The starting design is a 124-residue nanobody (VHH) with no reliably predicted position on its target, a putative bipartite prolipoprotein diacylglyceryl transferase and phosphatase domain protein from Paracholeplasma. The target sequence may cover only one domain. All structures and effects described here are computed, and none is measured in the laboratory.

Target sequence: MIDTVLFDLDGTLVDTNELIIDTVDHVFKTHLKQHQLEREDYIKFIGPTLRESFLNYAKSEAEIDYLIKAYKEKNLELHDHYVKAFEGASLLLSELKKEGYQLAIVSSKMNHMVRRGLAVTNLISFFDVIIGSDDVIKHKPDKEPILKALSFFKEVKKAIYVGDHPNDIMAAKNANIMSCGMNYSLHKEALLKANADFYIDSLIQLKEVLQHV

Starting design: EVQLVESGGGLVQPGGSLRLSCAASGFMFMYKEMSWVRQAPGKGLEWIGRILGAGGKKYNPSLESLVTISRDNSKNTLYLQMNSLRAEDTATYYCAREGLTRLGGGYSYYMDVWGQGTTVTVSS

Here is the predicted structure of the unmutated complex.
């Protein structure tokens, strides 16, 4: 009987893709007006460093530095407005809390930014434990972040880790706990190859998984 | 029932080596951080070191060159290897399960389960 549920944050409970896209759009419309880009072009900014991405559009290193600064300022401005919980997150977490599940976040982001995202989406009060990248030495896919989170609970009988990246699934396997992948992942092909124990389309479906295991 | 049972103590000559074991039951051993602590006759408790579920270790600096802590998660067993033993290493040796709580920018440790101890006597 699973009594402990751990979640990744980005791409699992909260969606940050539109934040990046709209930040880039603003930078181009404000500082690079000669370029007329489409959404497909903005999506290419997801992955590379900002410097690499702006290199194709700037005339000098000084202009790249300026564009990066403008991006970071707008990104911070938009962060709290744009960071949204995926559908069903609050309902799921509320129900799991009422049923006595121990709940934790295990994220590759710095703890304070994890807390900021949880606060903005009104999810922070559901979590007994929050582990960020600065709470561990080794990172996913290593088992350390998951085991660190579990060590905060007095007793753990059985745990599941819910995530959207193949590293999440591998970390769960390395920690010898169950895994659940989210089918709305931007990394879906690699996530499927990682062979999680379960795959679900929406967060609320996790309740059915927990009831039948 | 959560239990820790130490073994492997006994009489050993100066310069000798000894490996202590701690058998854990009643909880998910791999999820818990574990410690060794010793108490010499008439003295207070002396922390020896800690081992994380993932295998990372932290030692009392004064003992680091004398001891090695290890664990076998598949057997639910904690180990303490001691080498080049001296008379001052005579003590009762305890294993303990550690709990953690978040405090400020780090962790605060406390020991929530203790074993009964095993006695090591270093004497000619």
């Amino acid at each position: 009987m699973i009594d402990t549920v751990l979640f990744d944050l980005d791409g699992t409970l909260v969606d940050t893709n539109e934040l990046i896209i709209d930040t880039v759009d603003h930078v181009f419309k404000t500082h690079l007006k000669q370029h007329q880009l489409e959404r497909e072009d903005y999506i290419k900014f997801i992955g590379p460093t900002l410097r690499e991405s702006f290199l194709n559009y700037a005339k000098s290193e000084a202009e790249i530095d300026y564009l990066i600064k403008a991006y970071k300022e707008k990104n911070l401005e938009l962060h709290d407005h744009y960071v949204k919980a995926f559908e069903g997150a609050s309902l799921l977490l509320s129900e799991l809390k009422k049923e006595g599940y121990q709940l934790a976040i295990v994220s590759s982001k710095m703890n304070h930014m994890v807390r900021r995202g949880l606060a903005v989406t009104n999810l922070i009060s559901f979590f007994d434990v929050i582990i960020g990248s600065d709470d561990v030495i080794k990172h996913k896919p290593d088992k350390e972040p998951i085991l660190k989170a579990l060590s905060f609970f007095k007793e753990v009988k059985k745990a599941i880790y819910v995530g959207d990246h193949p590293n999440d699934i591998m970390a769960a396997k390395n920690a010898n706990i169950m895994s659940c992948g989210m089918n709305y992942s931007l990394h879906k092909e690699a996530l499927l190859k990682a062979n999680a124990d379960f795959y679900i389309d929406s967060l609320i479906q996790l309740k059915e998984v927990l009831q039948h295991v | 029932e959560v239990q820790l049972v130490e073994s492997g103590g006994g009489l050993v000559q100066p310069g000798g080596s000894l490996r202590l074991s701690c058998a854990a039951s009643g909880f998910m051993f791999m999820y818990k951080e574990m410690s060794w602590v010793r108490q010499a006759p008439g003295k207070g408790l002396e922390w020896i070191g800690r081992i994380l579920g993932a295998g990372g270790k932290k030692y009392n600096p004064s003992l680091e060159s004398l001891v090695t802590i290890s664990r076998d998660n598949s057997k639910n067993t904690l180990y303490l290897q001691m080498n080049s033993l001296r008379a001052e290493d005579t003590a009762t040796y305890y294993c303990a399960r550690e709990g953690l709580t978040r405090l400020g920018g780090g962790y605060s440790y406390y020991m929530d389960v203790w074993g009964q101890g095993t006695t090591v006597t270093v004497s000619s």

Numbering runs sequentially along each chain and follows no antibody scheme. Each candidate is made from, and compared with, the working design, meaning the best one so far.

## Candidate 1: E33I

The swap E33I, in the binder's CDR1, is predicted to be harmful. It trades a negative charge for a branched hydrocarbon. Neither version has a dependable placement on the target, so contacts cannot explain the result.

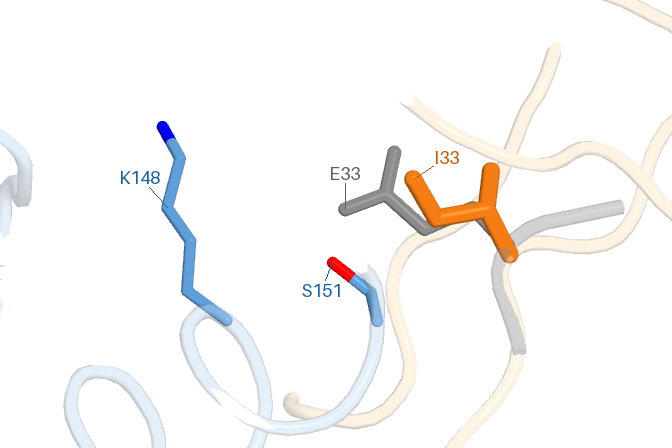
E33I with target Lys148 and Ser151; in close-ups, the old side chain is gray, the new one orange and target residues blue. Each close-up shows one of several predicted models, with close polar atoms joined by dashes; some don't hold up in repeat predictions, and the text doesn't count them.

## Candidate 2: Y107D

With Y107D in CDR3, computed binding goes down. A large aromatic side chain becomes a short acidic one, but both models are too uncertain to show what is lost.

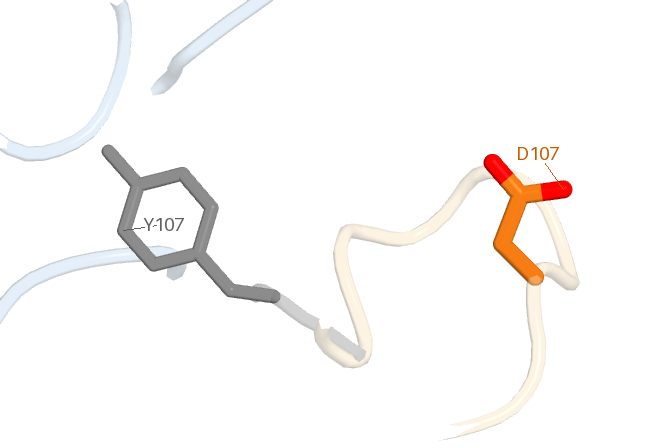
Y107D, with the old binder laid onto the new pose and no target residue near enough to draw.

## Candidate 3: M28W

M28W in CDR1 has a negative predicted effect. A bulky, rigid indole replaces flexible methionine, and the binder still lacks a defined site from which to infer a cause.

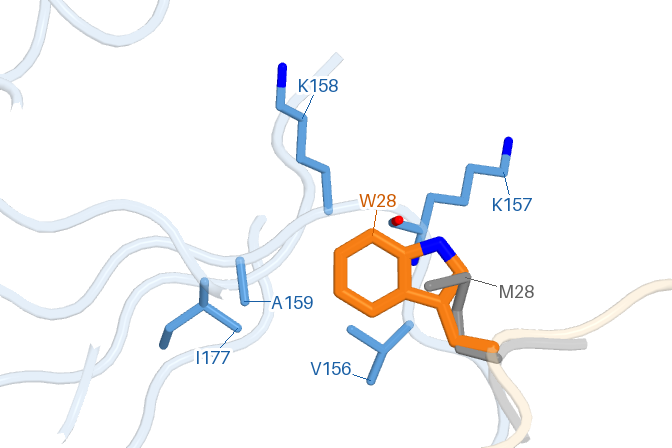
M28W with target Val156, Lys157, Lys158, Ala159 and Ile177.

## Candidate 4: A54F

A54F in CDR2 is predicted to diminish binding. It adds a phenyl ring to a very small side chain, although no trustworthy contacts are available before or after.

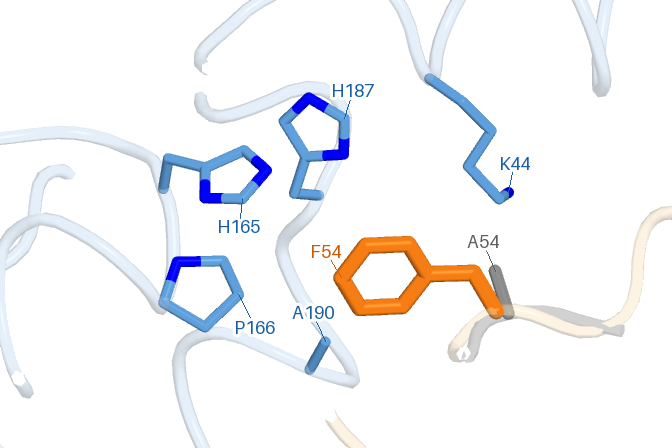
A54F, with the old binder laid onto the new pose, beside target Lys44, His165, Pro166, His187 and Ala190.

## Candidate 5: K32H

After K32H in CDR1, the modelled interface deteriorates. Histidine is shorter than lysine and mostly uncharged, but with the placement unresolved, neither property can be blamed.

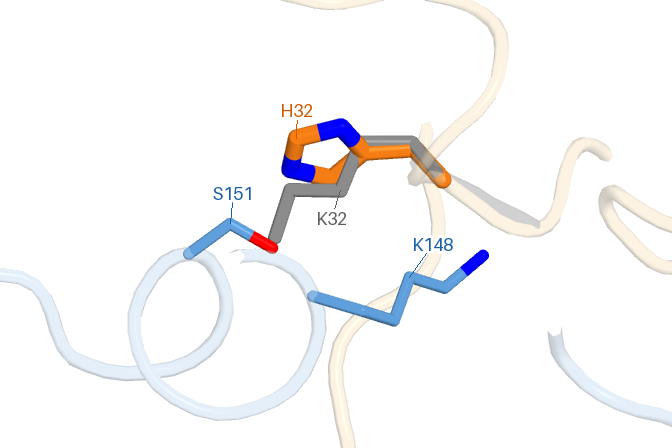
K32H, with the old binder overlaid on the new pose, near target Lys148 and Ser151.

## Candidate 6: L52F and R97Y

Together, L52F in CDR2 and R97Y in CDR3 are predicted to be harmful. Both introduce aromatic rings, and the second removes a positive charge. Their effects cannot be separated, and the complex remains uncertain. The starting sequence is still the working design.

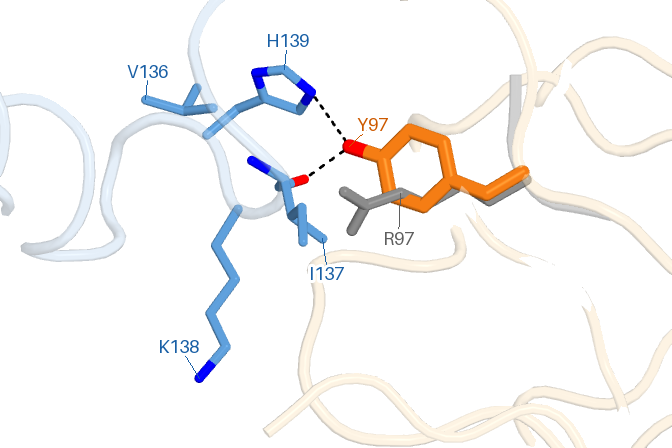
R97Y, with the old binder overlaid on the new pose, near target Val136, Ile137, Lys138 and His139.

## Candidate 7: M28V

With M28V in CDR1, the modelled interface improves, and the swap is carried forward. The binder now takes a defined position, in which its Val28 just grazes target Val156. So light a contact hardly explains the gain. Since tryptophan fares worse here, a compact residue may simply help the loop settle against the target.

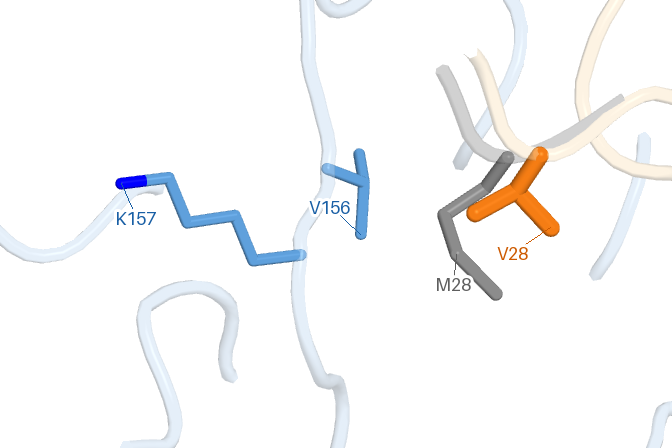
M28V with target Val156 and Lys157.

## Candidate 8: R97Y

R97Y, now made alone, is predicted to diminish binding sharply. In the working design, Arg97 of CDR3 forms a salt bridge with target Glu155. Neutral tyrosine cannot replace that charge pairing, and the binder loses its defined position, suggesting that the bridge helps anchor it. Arg97 stays.

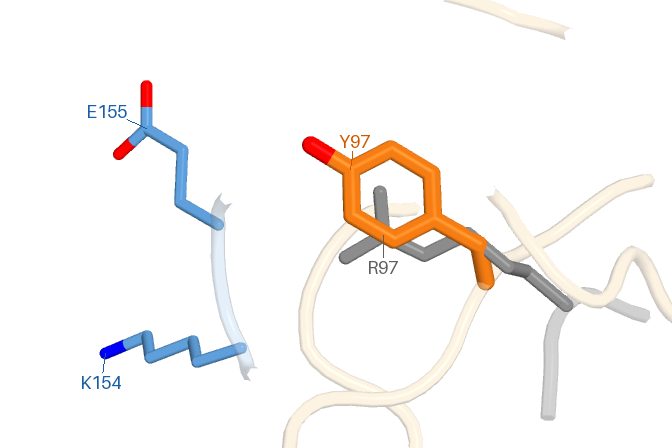
R97Y with target Lys154 and Glu155.

## Candidate 9: V28F and Y31M

The CDR1 pair V28F and Y31M has a strongly negative predicted effect and is dropped. Beforehand, binder Val28 brushes target Val156, while binder Tyr31 rests on a hydrophobic target patch of Leu147, Leu150, Val156 and Ile177. Afterwards, no reliable placement remains. Added bulk at position 28, loss of the ring at 31, or both could be responsible.

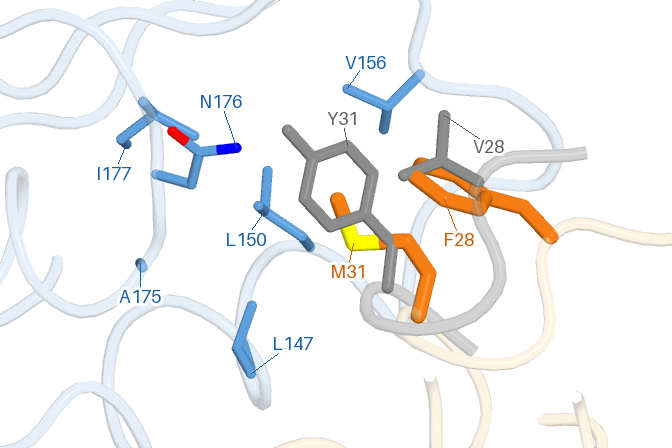
Y31M and V28F with target Leu147, Leu150, Val156, Ala175, Asn176 and Ile177.

## Candidate 10: L52E

L52E in CDR2 is predicted to boost binding and joins the working design. Binder Leu52 only skims target Glu144 and Lys148, whereas glutamate forms a salt bridge with Lys148. That pairing appears to outweigh two costs: the new carboxylate lies near the like-charged Glu144, and binder Met30 loses its packing against target Asn176.

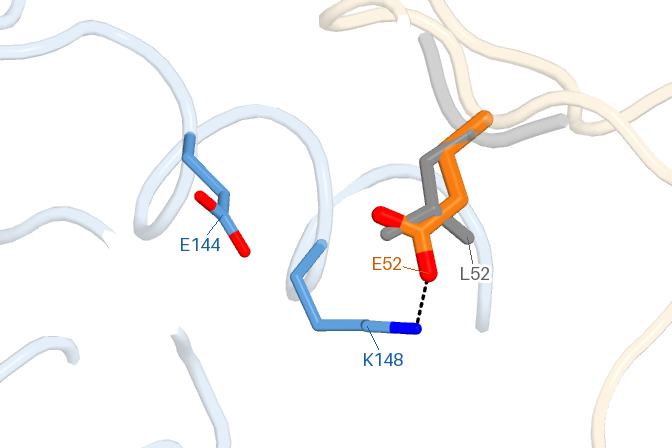
L52E with target Glu144 and Lys148.

## Candidate 11: Y109W

With Y109W in CDR3, computed binding goes down steeply. Binder Tyr109 hydrogen-bonds to target Lys148, while the tryptophan variant cannot be placed with confidence. Tryptophan is larger and has no hydroxyl to accept a bond from lysine, and either difference may matter. Tyr109 is retained.

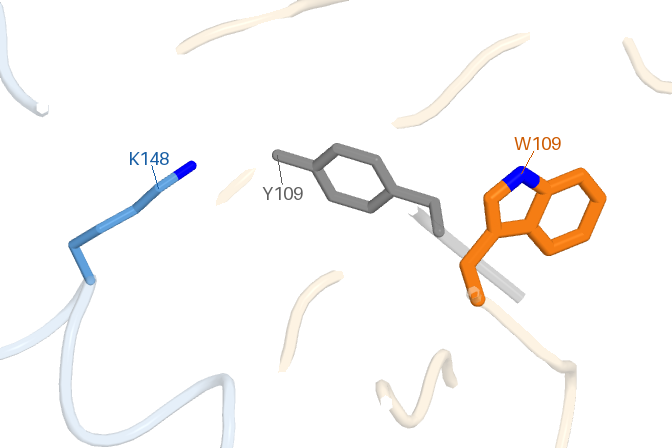
Y109W with target Lys148.

## Candidate 12: Y31M

When Y31M is made on its own, the modelled interface deteriorates severely. The binder's ring no longer covers target Leu147, Leu150, Val156 and Ile177, and the complex becomes ill-defined. Methionine is hydrophobic too, so the patch seems to need a broad, rigid surface. The swap is set aside; it could account for the result of candidate 9, though V28F remains untested alone.

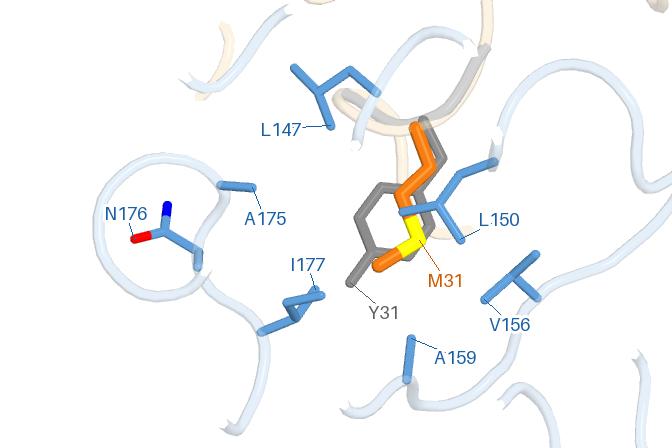
Y31M with target Leu147, Leu150, Val156, Ala159, Ala175, Asn176 and Ile177.

## Candidate 13: A54S

The predicted effect of A54S in CDR2 is positive, and serine is kept. Both residues lie against target Lys143 and Glu144, so the contacts do not explain the difference. A small polar group may suit these charged neighbours, consistent with the poorer showing of phenylalanine in the starting design.

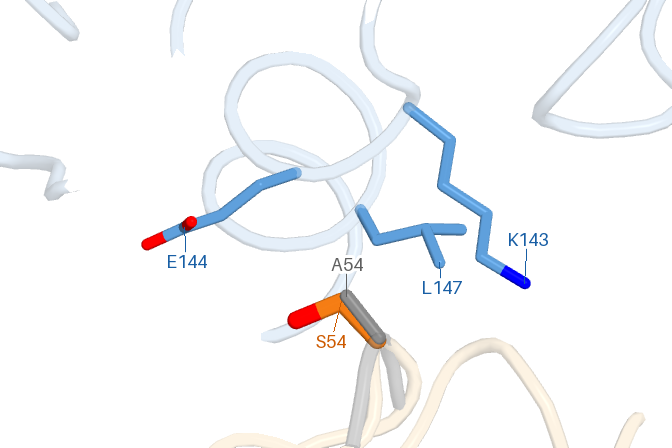
A54S with target Lys143, Glu144 and Leu147.

## Candidate 14: Y31F

Y31F in CDR1 is predicted to be helpful and enters the working design. Phenylalanine meets the same target residues as tyrosine: Leu147, Leu150, Val156 and Ile177. Taken with the methionine result, this suggests that the ring supplies the useful packing, while the polar hydroxyl is a liability among hydrocarbon side chains.

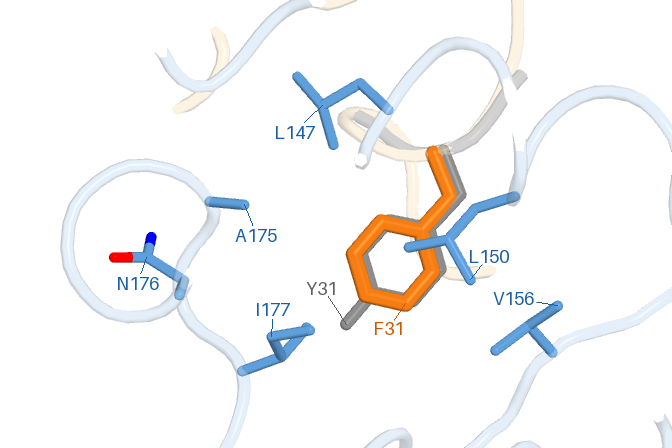
Y31F with target Leu147, Leu150, Val156, Ala175, Asn176 and Ile177.

## Candidate 15: F27H

F27H in CDR1 is predicted to be harmful, so Phe27 remains. Either side chain makes only marginal contact with target Glu155, leaving the decline unexplained at the interface. Phenylalanine may instead support the shape of the binder's own loop.

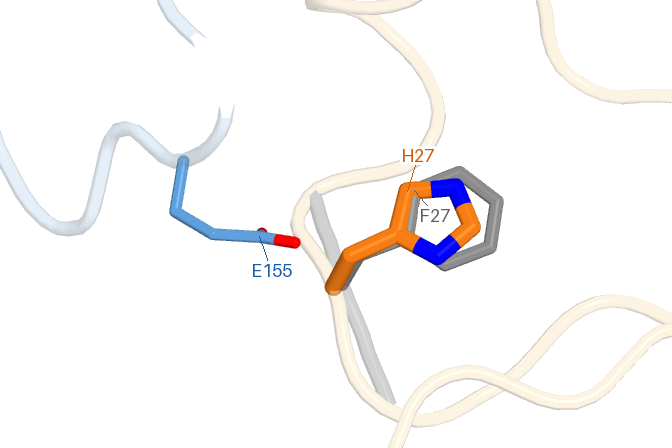
F27H with target Glu155.

## Candidate 16: E33I and G99L

With E33I in CDR1 and G99L in CDR3, computed binding goes up, and both swaps are carried forward. Binder position 33 gives up a salt bridge with target Lys148 but still sits against target Ser151. Binder Gly99 has no consistent target contact, whereas leucine reaches target Phe152, Phe153 and Lys154. The neighbouring binder Leu100 also gains a backbone-to-backbone hydrogen bond with target Ser151.

The added CDR3 contacts offer a plausible explanation, but neither swap can take sole credit. G99L is never tested alone, and the unfavorable result for E33I comes from a different, poorly placed design.

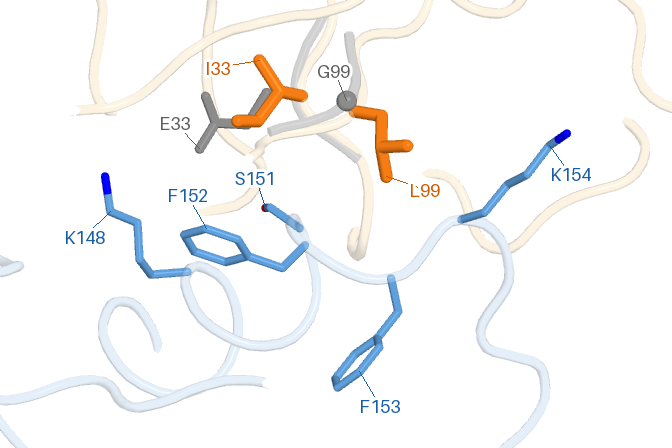
G99L and E33I with target Lys148, Ser151, Phe152, Phe153 and Lys154.

## Candidate 17: L100Y

L100Y in CDR3 is predicted to diminish binding greatly and is not kept. Binder Leu100 nestles against target Ser151 and Phe152 and makes the backbone hydrogen bond to Ser151. Tyrosine retains only the Phe152 contact. In addition, binder Leu99 parts from target Phe152 and Phe153, and binder Arg102 loses its hydrogen bond to the backbone of target Ile130. The larger ring probably displaces this stretch of the loop.

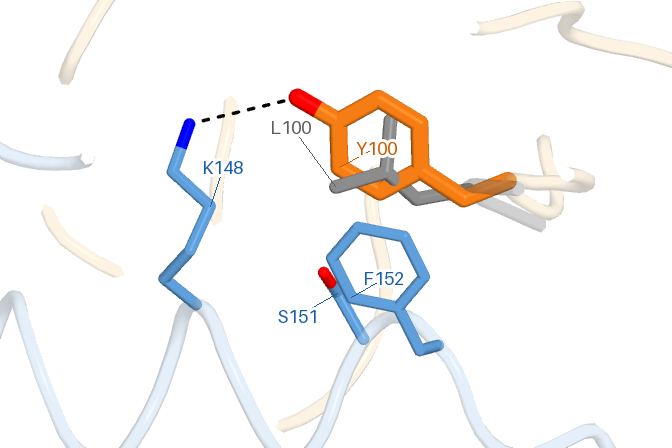
L100Y with target Lys148, Ser151 and Phe152.

## The resulting design

Candidate 16 is the best overall, carrying M28V, Y31F, E33I, L52E, A54S and G99L. It ranks far above the starting design in predicted binding, and its interface is modelled with confidence.

Final design: EVQLVESGGGLVQPGGSLRLSCAASGFVFMFKIMSWVRQAPGKGLEWIGRIEGSGGKKYNPSLESLVTISRDNSKNTLYLQMNSLRAEDTATYYCARELLTRLGGGYSYYMDVWGQGTTVTVSS

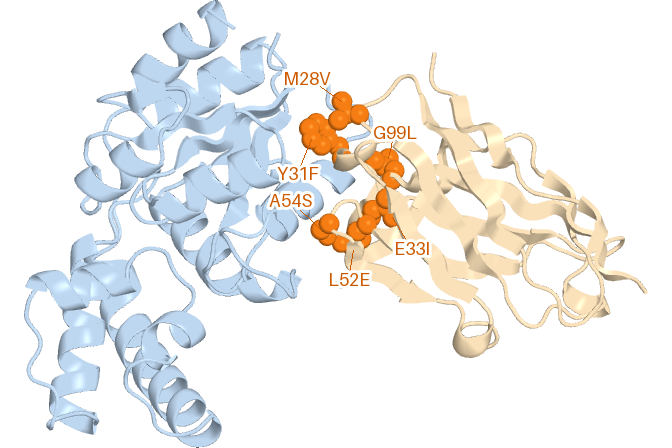
The whole final complex, with the target pale blue, the binder pale orange and side chains that differ from the start as orange spheres.

## What the target asks of a binder

The predictions favor hydrophobic packing around the target helix bearing Leu147 to Phe152 and the adjacent loops. In CDR1, they prefer a plain aromatic ring at position 31, over target Leu147, Leu150, Val156 and Ile177. Alongside it, binder Met30 lies against target Lys143, Leu147, Ala175 and, once again, Asn176, while binder Lys32 hydrogen-bonds to the target backbone at Phe153 and Lys154. In CDR3, leucines at 99 and 100 cover target Ser151 to Lys154, with Leu99 supported only in combination with binder Ile33.

Around this core, the models favor complementary charges: binder Arg97 with target Glu155, and binder Glu52 with target Lys148. Target Asp135 takes a hydrogen bond from binder Tyr107 and a salt bridge from binder Arg102, whose contribution is untested. Compact side chains are preferred at binder positions 28 and 54, namely valine and serine.

The predictions argue against removing the binder's ring at 31 or its charge at 97, and against the replacements tried for its Phe27, Lys32, Tyr107 and Tyr109. They also discourage aromatic bulk at 28, 54 and especially 100, where leucine appears to let the CDR3 backbone lie close enough to hydrogen-bond with the target.